# Substitutions in a minibinder against IscA

The target was the Fe-S cluster assembly iron-binding protein IscA from Bacillota.

Target sequence: MATLTITDKALEYIKSHGKPVYLELFQVISCCIDIRESPSVRLGQPHDPHNYSCEEIQGIMVYIPHELPAIPLTITLSNFLGFKKLVIEGWSLA

Starting minibinder sequence: SLYWVREVVREILKNHSEKTIRTLIRITERIVATRDVDPELYREALQEAKNEAKKMSRRARRAFVMVLRRVYKRRGWKALIRLKDGDDDNN

In silico complex, binder last:
């Protein structure tokens, strides 16, 4: 069962910083319409770690929020004009 | 300009009342105008959208979801947007 994976380039990038990562959620939940934006991937520990499950994935510690949907996700490394940024792929309706 | 938002809403909701169309234009324009500018204003725009969606029929809410999906896709904003089950205020 694989719910979260990390590409080789993202993994190298994360390991080079020597820090864990966490997925930061932004969502609006209502009685009728639900909007959940793609999570941000942040280096470091979250400020509120009790809202997360800490898991070791491919040799790094990943803080996963309890409210993360159970869909296949991949942490990738985006490179735009020299800016490297960790991003989530797979954020779509299943 | 935000005229493309008006076009999306009118296309998707062409068989709905003018009141509903105008409401959706207003709240959708507010979302688009704030999303990349000010996180607190964006949260307020989303709260207004939530409050207005509560007042809508299920048909109007479905159309609103279609509007939001179209708008978010056009802007490149990745989001899961869905109608929640059991939230039906008309027959």
């Amino acid at each position: 069962m694989a719910t979260l994976t990390i590409t080789d380039k993202a993994l190298e990038y994360i390991k080079s910083h020597g820090k864990p990562v966490y997925l930061e959620l932004f969502q609006v939940i209502s009685c009728c319409i639900d909007i959940r934006e793609s999570p941000s991937v942040r280096l470091g520990q979250p400020h509120d770690p009790h809202n997360y499950s800490c898991e070791e994935i491919q040799g790094i510690m990943v803080y996963i929020p309890h409210e993360l949907p159970a869909i296949p996700l991949t942490i990738t490394l985006s490179n735009f004009l020299g800016f490297k940024k960790l991003v989530i792929e797979g954020w779509s309706l299943a | 300009s935000l005229y493309w938002v008006r076009e999306v809403v009118r296309e998707i909701l062409k068989n709905h009342s003018e009141k509903t169309i105008r409401t959706l234009i207003r709240i959708t324009e507010r979302i688009v105008a704030t999303r990349d500018v000010d996180p607190e204003l964006y949260r307020e725009a989303l709260q207004e959208a939530k409050n207005e969606a509560k007042k809508m029929s299920r048909r109007a809410r479905r159309a609103f979801v279609m509007v939001l999906r179209r708008v978010y896709k056009r802007r490149g904003w990745k989001a899961l947007i869905r109608l929640k089950d059991g939230d039906d205020d008309n027959n």

All structures and effects on binding were computed predictions, not measurements.

## 1. Pro39Ile + Leu80Phe

In the binder, Pro39 of helix 3 had no steady target contact, while Leu80 in the strand paired its backbone with target Arg36 and lay against Trp91, Ser92 and Leu93. Computed binding went up, and this variant became the template for further substitutions. Phe80 kept leucine's partners and Ile39 reached target Phe26. Added hydrophobic contact may have helped, but neither substitution was tested alone.

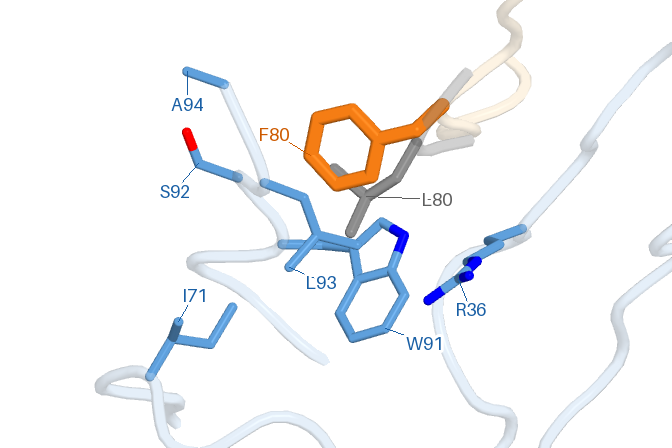
Leu80Phe near target Arg36, Trp91, Ser92 and Leu93, with the old side chain gray, the new one orange and target residues blue. Throughout, dashed lines are the polar contacts of just the one model drawn; only those that persist from model to model count as bonds in the text.

## 2. Tyr3Glu

Tyr3, in helix 1, made no lasting contact with the target. The substitution was predicted to be neutral and was not kept. Glu3 likewise stayed outside the interface, which probably explained the tolerance.

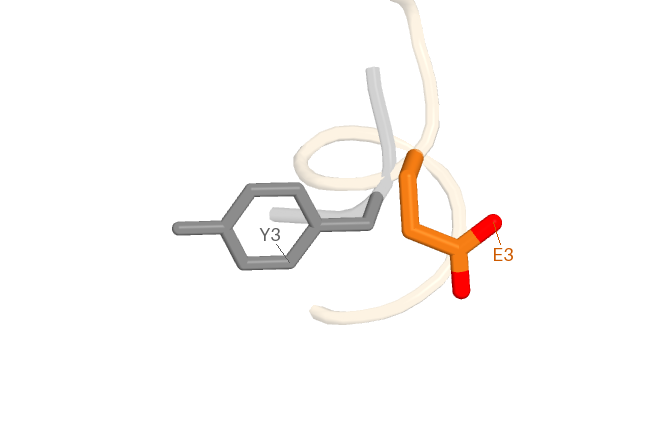
Tyr3Glu, with no target residue near enough to draw.

## 3. Phe64Trp + Ala79Arg

Phe64 in helix 4 rested on target Ile33, and Ala79 in the strand on Glu37. Predicted binding was far weaker, and the template stood. The variant could not be placed reliably on the target. Both side chains grew, so crowding at either site was a possible cause.

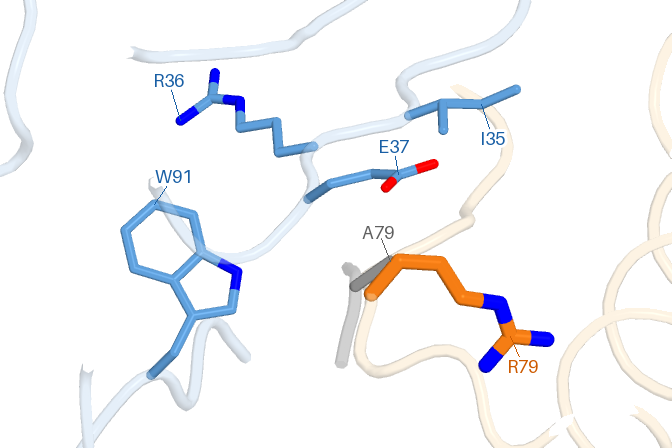
Ala79Arg beside target Ile35, Arg36, Glu37 and Trp91.

## 4. Arg35Phe

The binder's loop residue Arg35 formed a salt bridge with target Glu37. The modelled interface deteriorated sharply, and the substitution was dropped. No dependable bound arrangement emerged. Phenylalanine cannot form that bridge, but the contacts did not establish whether this loss or poor accommodation of the ring in this template was responsible.

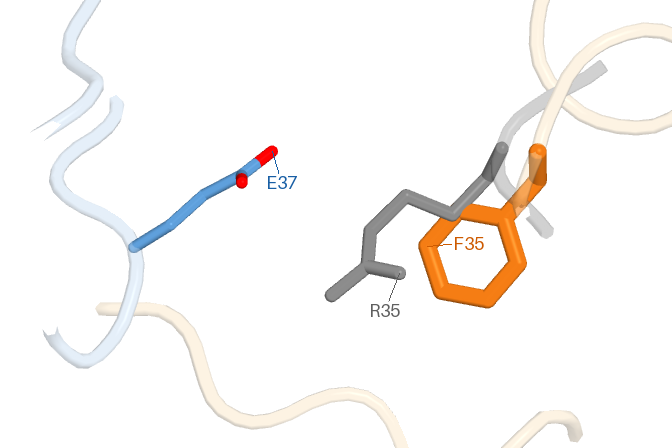
Arg35Phe beside target Glu37.

## 5. Lys50Arg + Arg61Tyr

Lys50 in helix 3 touched target Ser30, and Arg61 in helix 4 touched Cys32 in the same target loop. Computed binding went down, so neither substitution was retained. Arg50 still met Ser30, whereas Tyr61 found no steady partner. Reduced contact with the loop may have contributed.

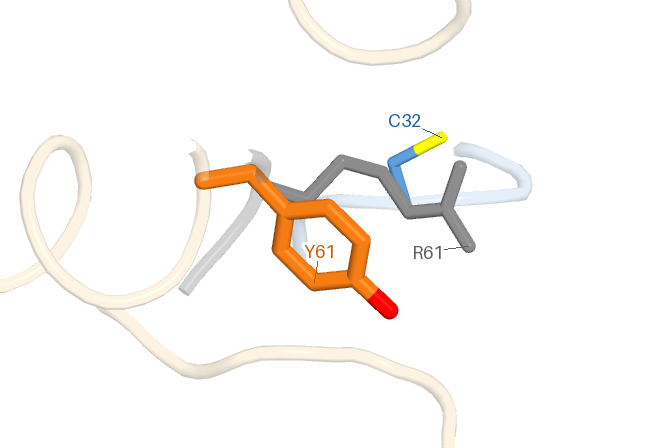
Arg61Tyr near target Cys32.

## 6. Tyr42Leu

Tyr42, in helix 3, lay against target Phe26 and Glu37 and hydrogen-bonded to the latter. The modelled interaction got weaker, and the template was unchanged. Leu42 kept only the Phe26 contact. Binder Arg35 and Tyr72 gained contacts with Glu37, but apparently could not compensate for the missing polar ring.

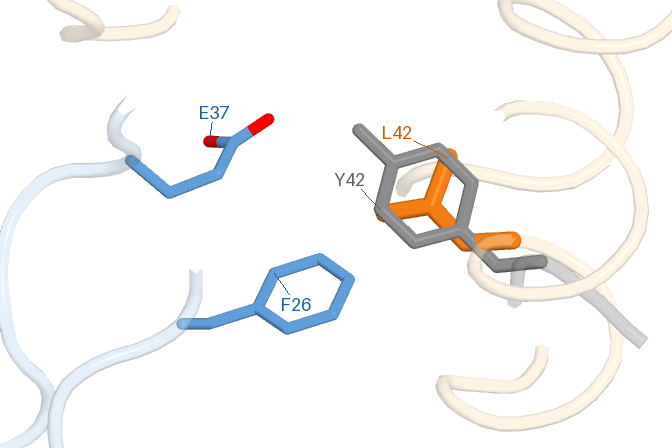
Tyr42Leu beside target Phe26 and Glu37.

## 7. Tyr42His

The same tyrosine, spanning target Phe26 and Glu37, was changed to histidine. Predicted binding was stronger, making this the new template. His42 preserved both contacts and the hydrogen bond. Nearby, binder Asp36 gained a salt bridge to target Lys85, Ile39 reached target Arg42, and Arg35 settled against target Glu37. A smaller polar ring plausibly let this region fit more closely.

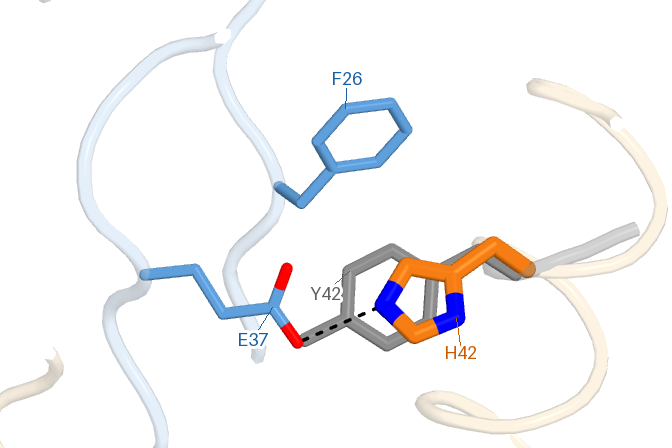
Tyr42His beside target Phe26 and Glu37, with the old binder laid onto the new pose.

## 8. Phe80Asp + Asp87Asn

Phe80 paired its backbone with target Arg36 and touched Leu93, while Asp87 in the binder's tail had no steady partner. Computed binding stayed about level, and the pair was not adopted. Asp80 kept both contacts and added a salt bridge to Arg36. Binder Arg82 also came near that arginine, so repulsion may have offset any gain.

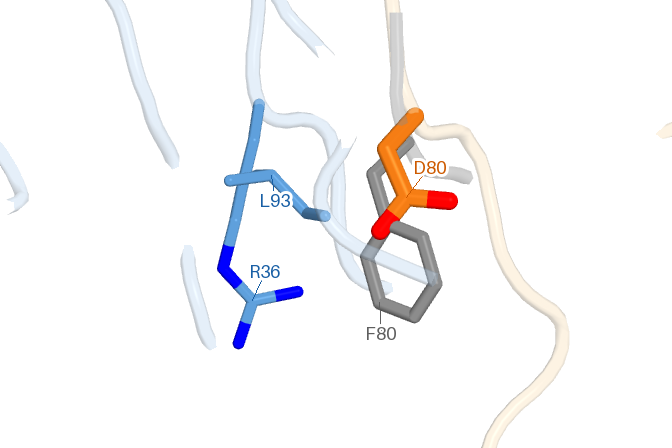
Phe80Asp beside target Arg36 and Leu93.

## 9. Arg43Asp

Arg43 in helix 3 lay along target Glu24 and Phe26, forming a salt bridge with Glu24 and a hydrogen bond to the Leu25 backbone. The substitution was predicted to be strongly deleterious and was discarded. Asp43 only grazed Phe26 and Gln27, and binder Ile39 and Leu46 lost contact with target Arg42 and Val28, respectively. Aspartate was probably too short to cover Phe26 and unfavorably charged beside Glu24.

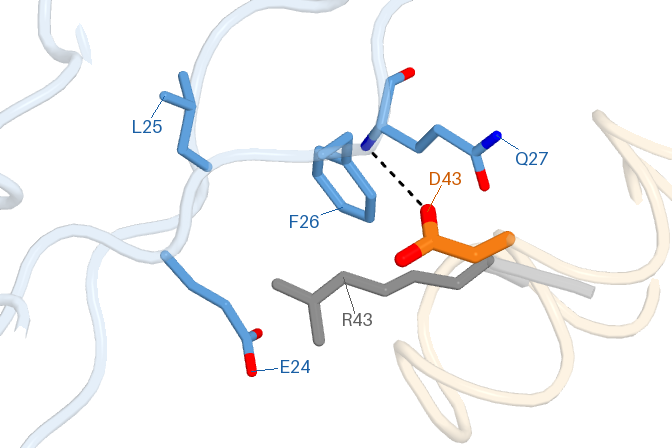
Arg43Asp near target Glu24, Leu25, Phe26 and Gln27.

## 10. Leu46Lys

Leu46, in helix 3, sat against target Phe26, Val28 and Ile35. Computed binding fell steeply, so leucine stayed. The model gave no trustworthy complex, consistent with the cost of burying a charge among three hydrophobic side chains.

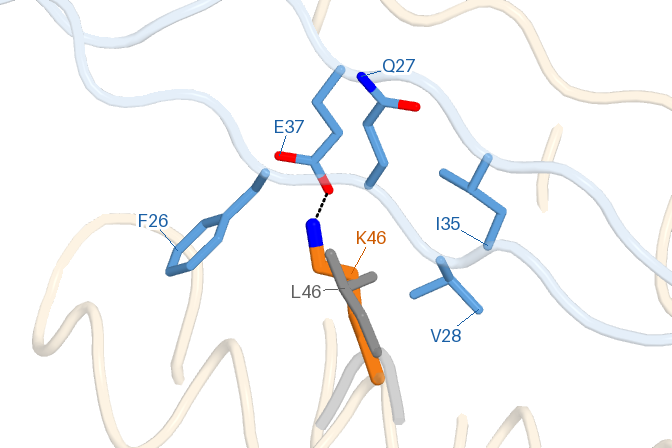
Leu46Lys near target Phe26, Val28 and Ile35.

## 11. Arg43Lys + Ala79Trp + Phe80Asp

Arg43 engaged target Glu24, Leu25 and Phe26; Ala79 touched Glu37; and Phe80 met Arg36 and Leu93. The modelled interface deteriorated, and the template was retained. Lys43 kept the salt bridge but lost the bond to Leu25, while Trp79 left Glu37 and merely brushed Arg36 and Trp91. Asp80 behaved as in the neutral step 8, making the other two substitutions the likelier causes.

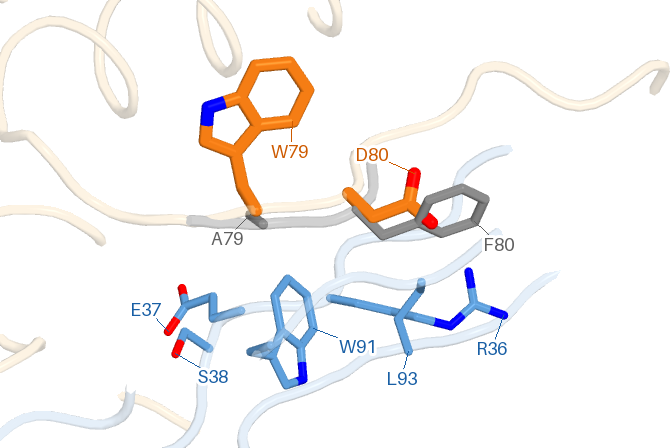
Phe80Asp and Ala79Trp near target Arg36, Glu37, Trp91 and Leu93.

## 12. Glu29Met + Ile39Pro + His42Tyr

Glu29 in helix 2 had no steady partner, Ile39 touched target Glu24, Phe26 and Arg42, and His42 spanned Phe26 and Glu37. Predicted binding was weaker, and the set was rejected. Tyr42 kept histidine's contacts, but Met29 and Pro39 made none consistently. The bridge from Asp36 to target Lys85 disappeared, as did some packing by Arg43 and Leu46. Reversing step 7 plausibly accounted for part of the decline.

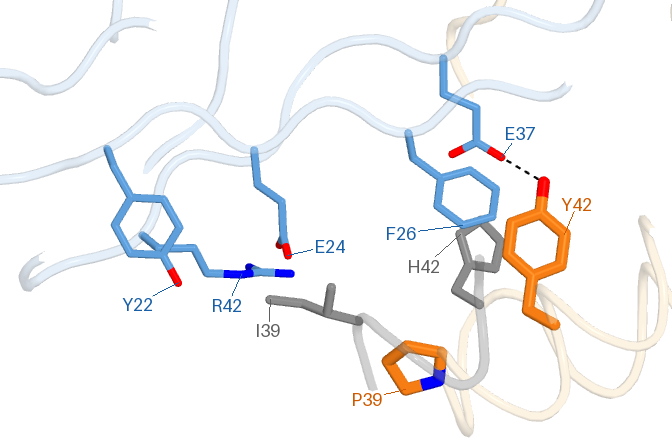
His42Tyr and Ile39Pro near target Glu24, Phe26, Glu37 and Arg42.

## 13. Ile81Met + Leu83Tyr

In the binder's strand, Ile81 rested on target Ile35 and Leu83 scarcely reached Cys32. The modelled interaction got much weaker, and both were left as they were. The new residues had similar contacts, but binder Phe64 and Leu68 lost target Ile33 and Ile35, and Lys84 lost its salt bridge to Asp34. Removing a strand-favoring, β-branched residue or adding a bulky ring may have disturbed the surrounding packing.

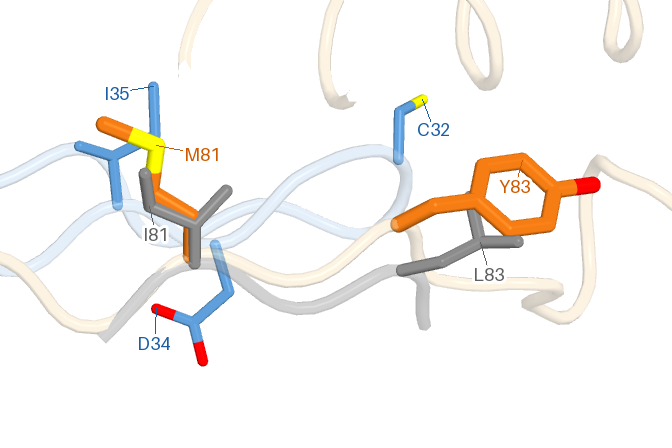
Ile81Met and Leu83Tyr near target Cys32, Asp34 and Ile35.

## 14. Arg35Tyr + Leu46Ser + Lys84Val

Arg35 paired with target Glu37, and Leu46 covered the hydrophobic patch around Val28. Lys84, just past the strand, contacted target Ser30 through Asp34, with hydrogen bonds to the backbone and a salt bridge to Asp34. Together the substitutions were predicted to be highly deleterious, and none was kept. No binding mode could be assigned with confidence. Losing leucine's nonpolar bulk or lysine's charge and reach could each have contributed.

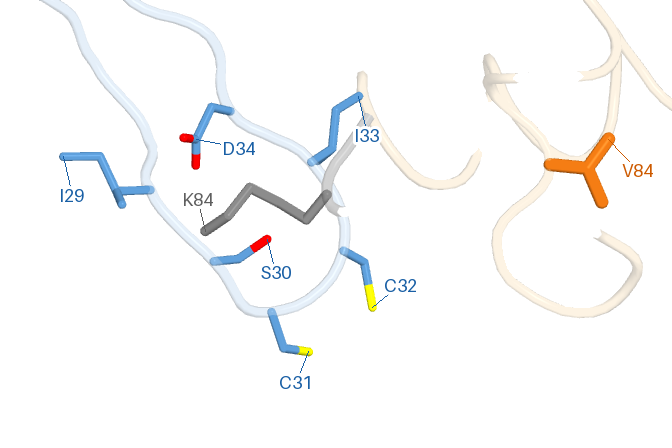
Lys84Val near target Ser30 through Asp34, with the variant laid onto the earlier design's pose.

## 15. Tyr72Leu

Tyr72 in helix 4 touched target Glu37 and hydrogen-bonded to it. Computed binding went far down, so tyrosine remained. The variant's placement was uncertain. Leucine lacks both the hydroxyl and the ring, suggesting that the hydrogen bond, the aromatic packing or both mattered.

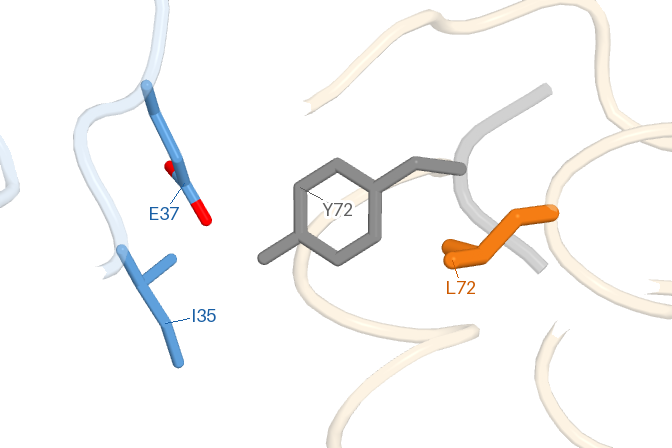
Tyr72Leu near target Ile35 and Glu37, with the variant laid onto the earlier design's pose.

## 16. Arg35Ala + Lys54Arg

Arg35 held its salt bridge to target Glu37, and Lys54 in helix 3 touched Cys31 and Cys32. Predicted binding was essentially unchanged, and the template stood. Ala35 had no steady contact, and Arg54 retained only Cys32. The salt bridge thus appeared dispensable here, perhaps because His42 and Tyr72 already engaged Glu37.

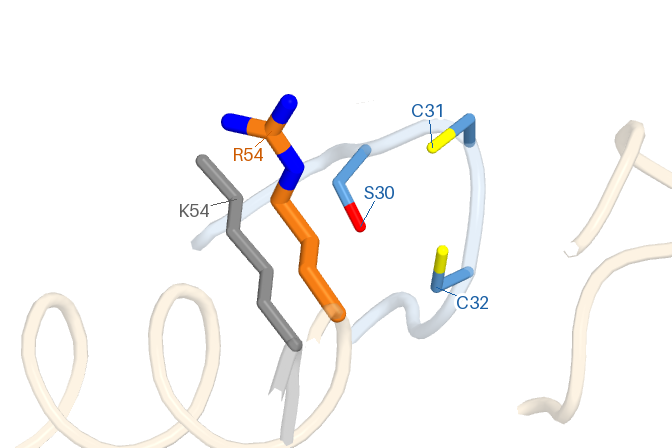
Lys54Arg near target Ser30, Cys31 and Cys32.

## 17. Ile12Glu + Arg35Phe + Ile39Pro

Ile12 in helix 1 lay outside the interface, Arg35 paired with target Glu37, and Ile39 touched target Glu24, Phe26 and Arg42. The modelled interface improved, and all three substitutions entered the template. Glu12 had no steady partner, Phe35 lay against Glu37, and Pro39 met Glu24 and Phe26. Binder Asp36 gained a salt bridge to target Arg42, possibly reflecting a better-seated loop.

Arg35Phe and Ile39Pro had appeared in variants with weaker predicted binding in steps 4 and 12, both carrying Tyr42. Their effects may have depended on neighbors such as His42, although no single substitution could be credited.

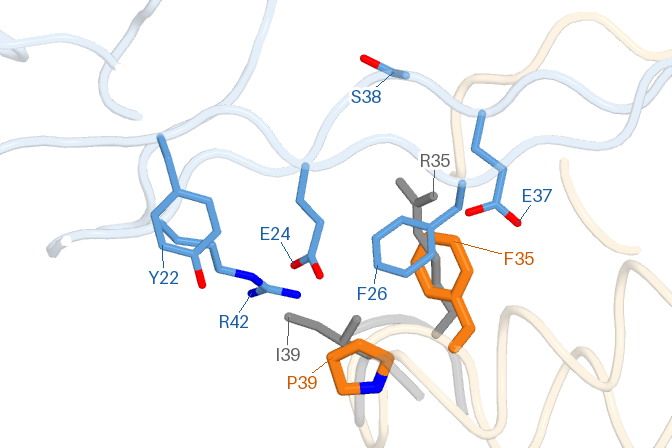
Ile39Pro and Arg35Phe near target Glu24, Phe26, Glu37 and Arg42.

## 18. Arg43Met + Lys54Gln + Arg61Val

Arg43 engaged target Glu24, Leu25 and Phe26, while Lys54 and Arg61 both touched Cys32. The combination was predicted to be neutral and was not carried forward. Met43 kept only Phe26, Gln54 still met Cys32, and Val61 skimmed Cys32 and Ile33. A long side chain covering Phe26 may therefore have mattered more than positive charge at position 43.

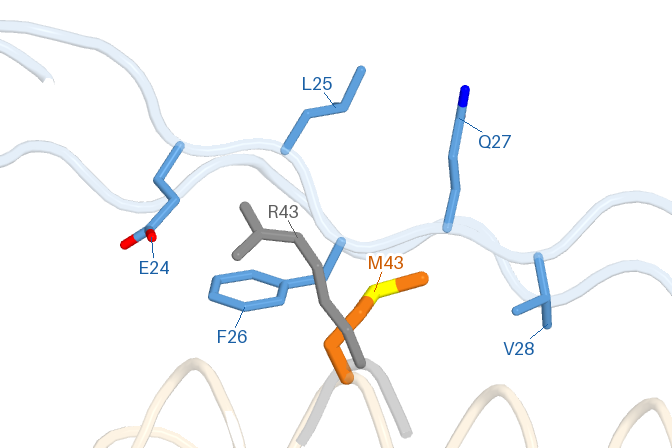
Arg43Met near target Glu24, Leu25 and Phe26.

## 19. Phe80Trp

Phe80 paired its backbone with target Arg36 and lay against Leu93 and Ala94. Computed binding hardly moved, leaving the template in place. Trp80 kept these contacts and added packing against Arg36 and Ser92. The backbone bond, shared by every residue tried here, seemed more important than extra side-chain surface.

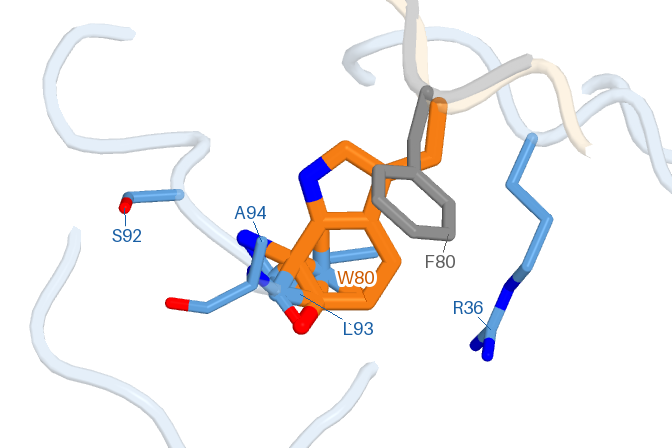
Phe80Trp beside target Arg36, Ser92, Leu93 and Ala94.

## The final design and what the predictions favored

The best design came from step 17, with predicted binding far stronger than at the start and a confidently modelled interface. It carried Ile12Glu + Arg35Phe + Tyr42His + Leu80Phe, position 39 having returned to proline.

Final sequence: SLYWVREVVREELKNHSEKTIRTLIRITERIVATFDVDPELHREALQEAKNEAKKMSRRARRAFVMVLRRVYKRRGWKAFIRLKDGDDDNN

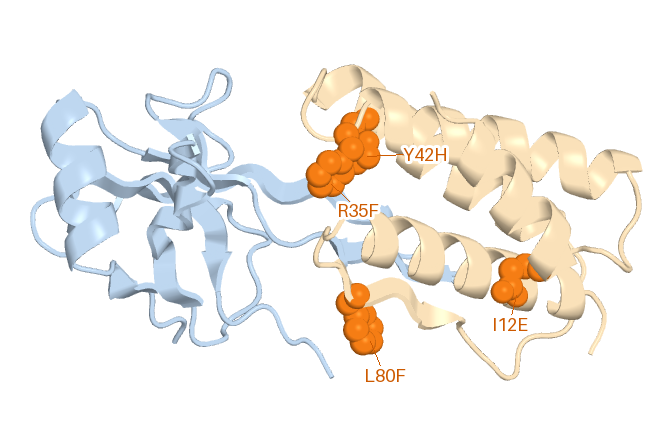
The final complex, with the target pale blue, the binder pale orange and side chains that differ from the start as orange spheres.

The predictions favored a binder that paired its backbone, through residues 78, 80, 82 and 84, with target Ser38, Arg36, Asp34 and Cys32. Beside this pairing, they favored hydrophobic Leu46 over target Phe26, Val28 and Ile35, and a long side chain at position 43 across Phe26. Target Glu37 was best served by hydrogen-bonding rings, His42 and Tyr72, while acidic Asp36 bridged to target Arg42 and Lys85. Support for keeping small Ala79, branched Ile81 and basic Lys84 came only from combined substitutions.

Binder positions 54 and 80 appeared more permissive, and positions 35 and 39 seemed to depend on context. The predictions disfavored lysine at 46, aspartate at 43, leucine in place of either polar ring, and combinations that put bulky residues at 79 or 83.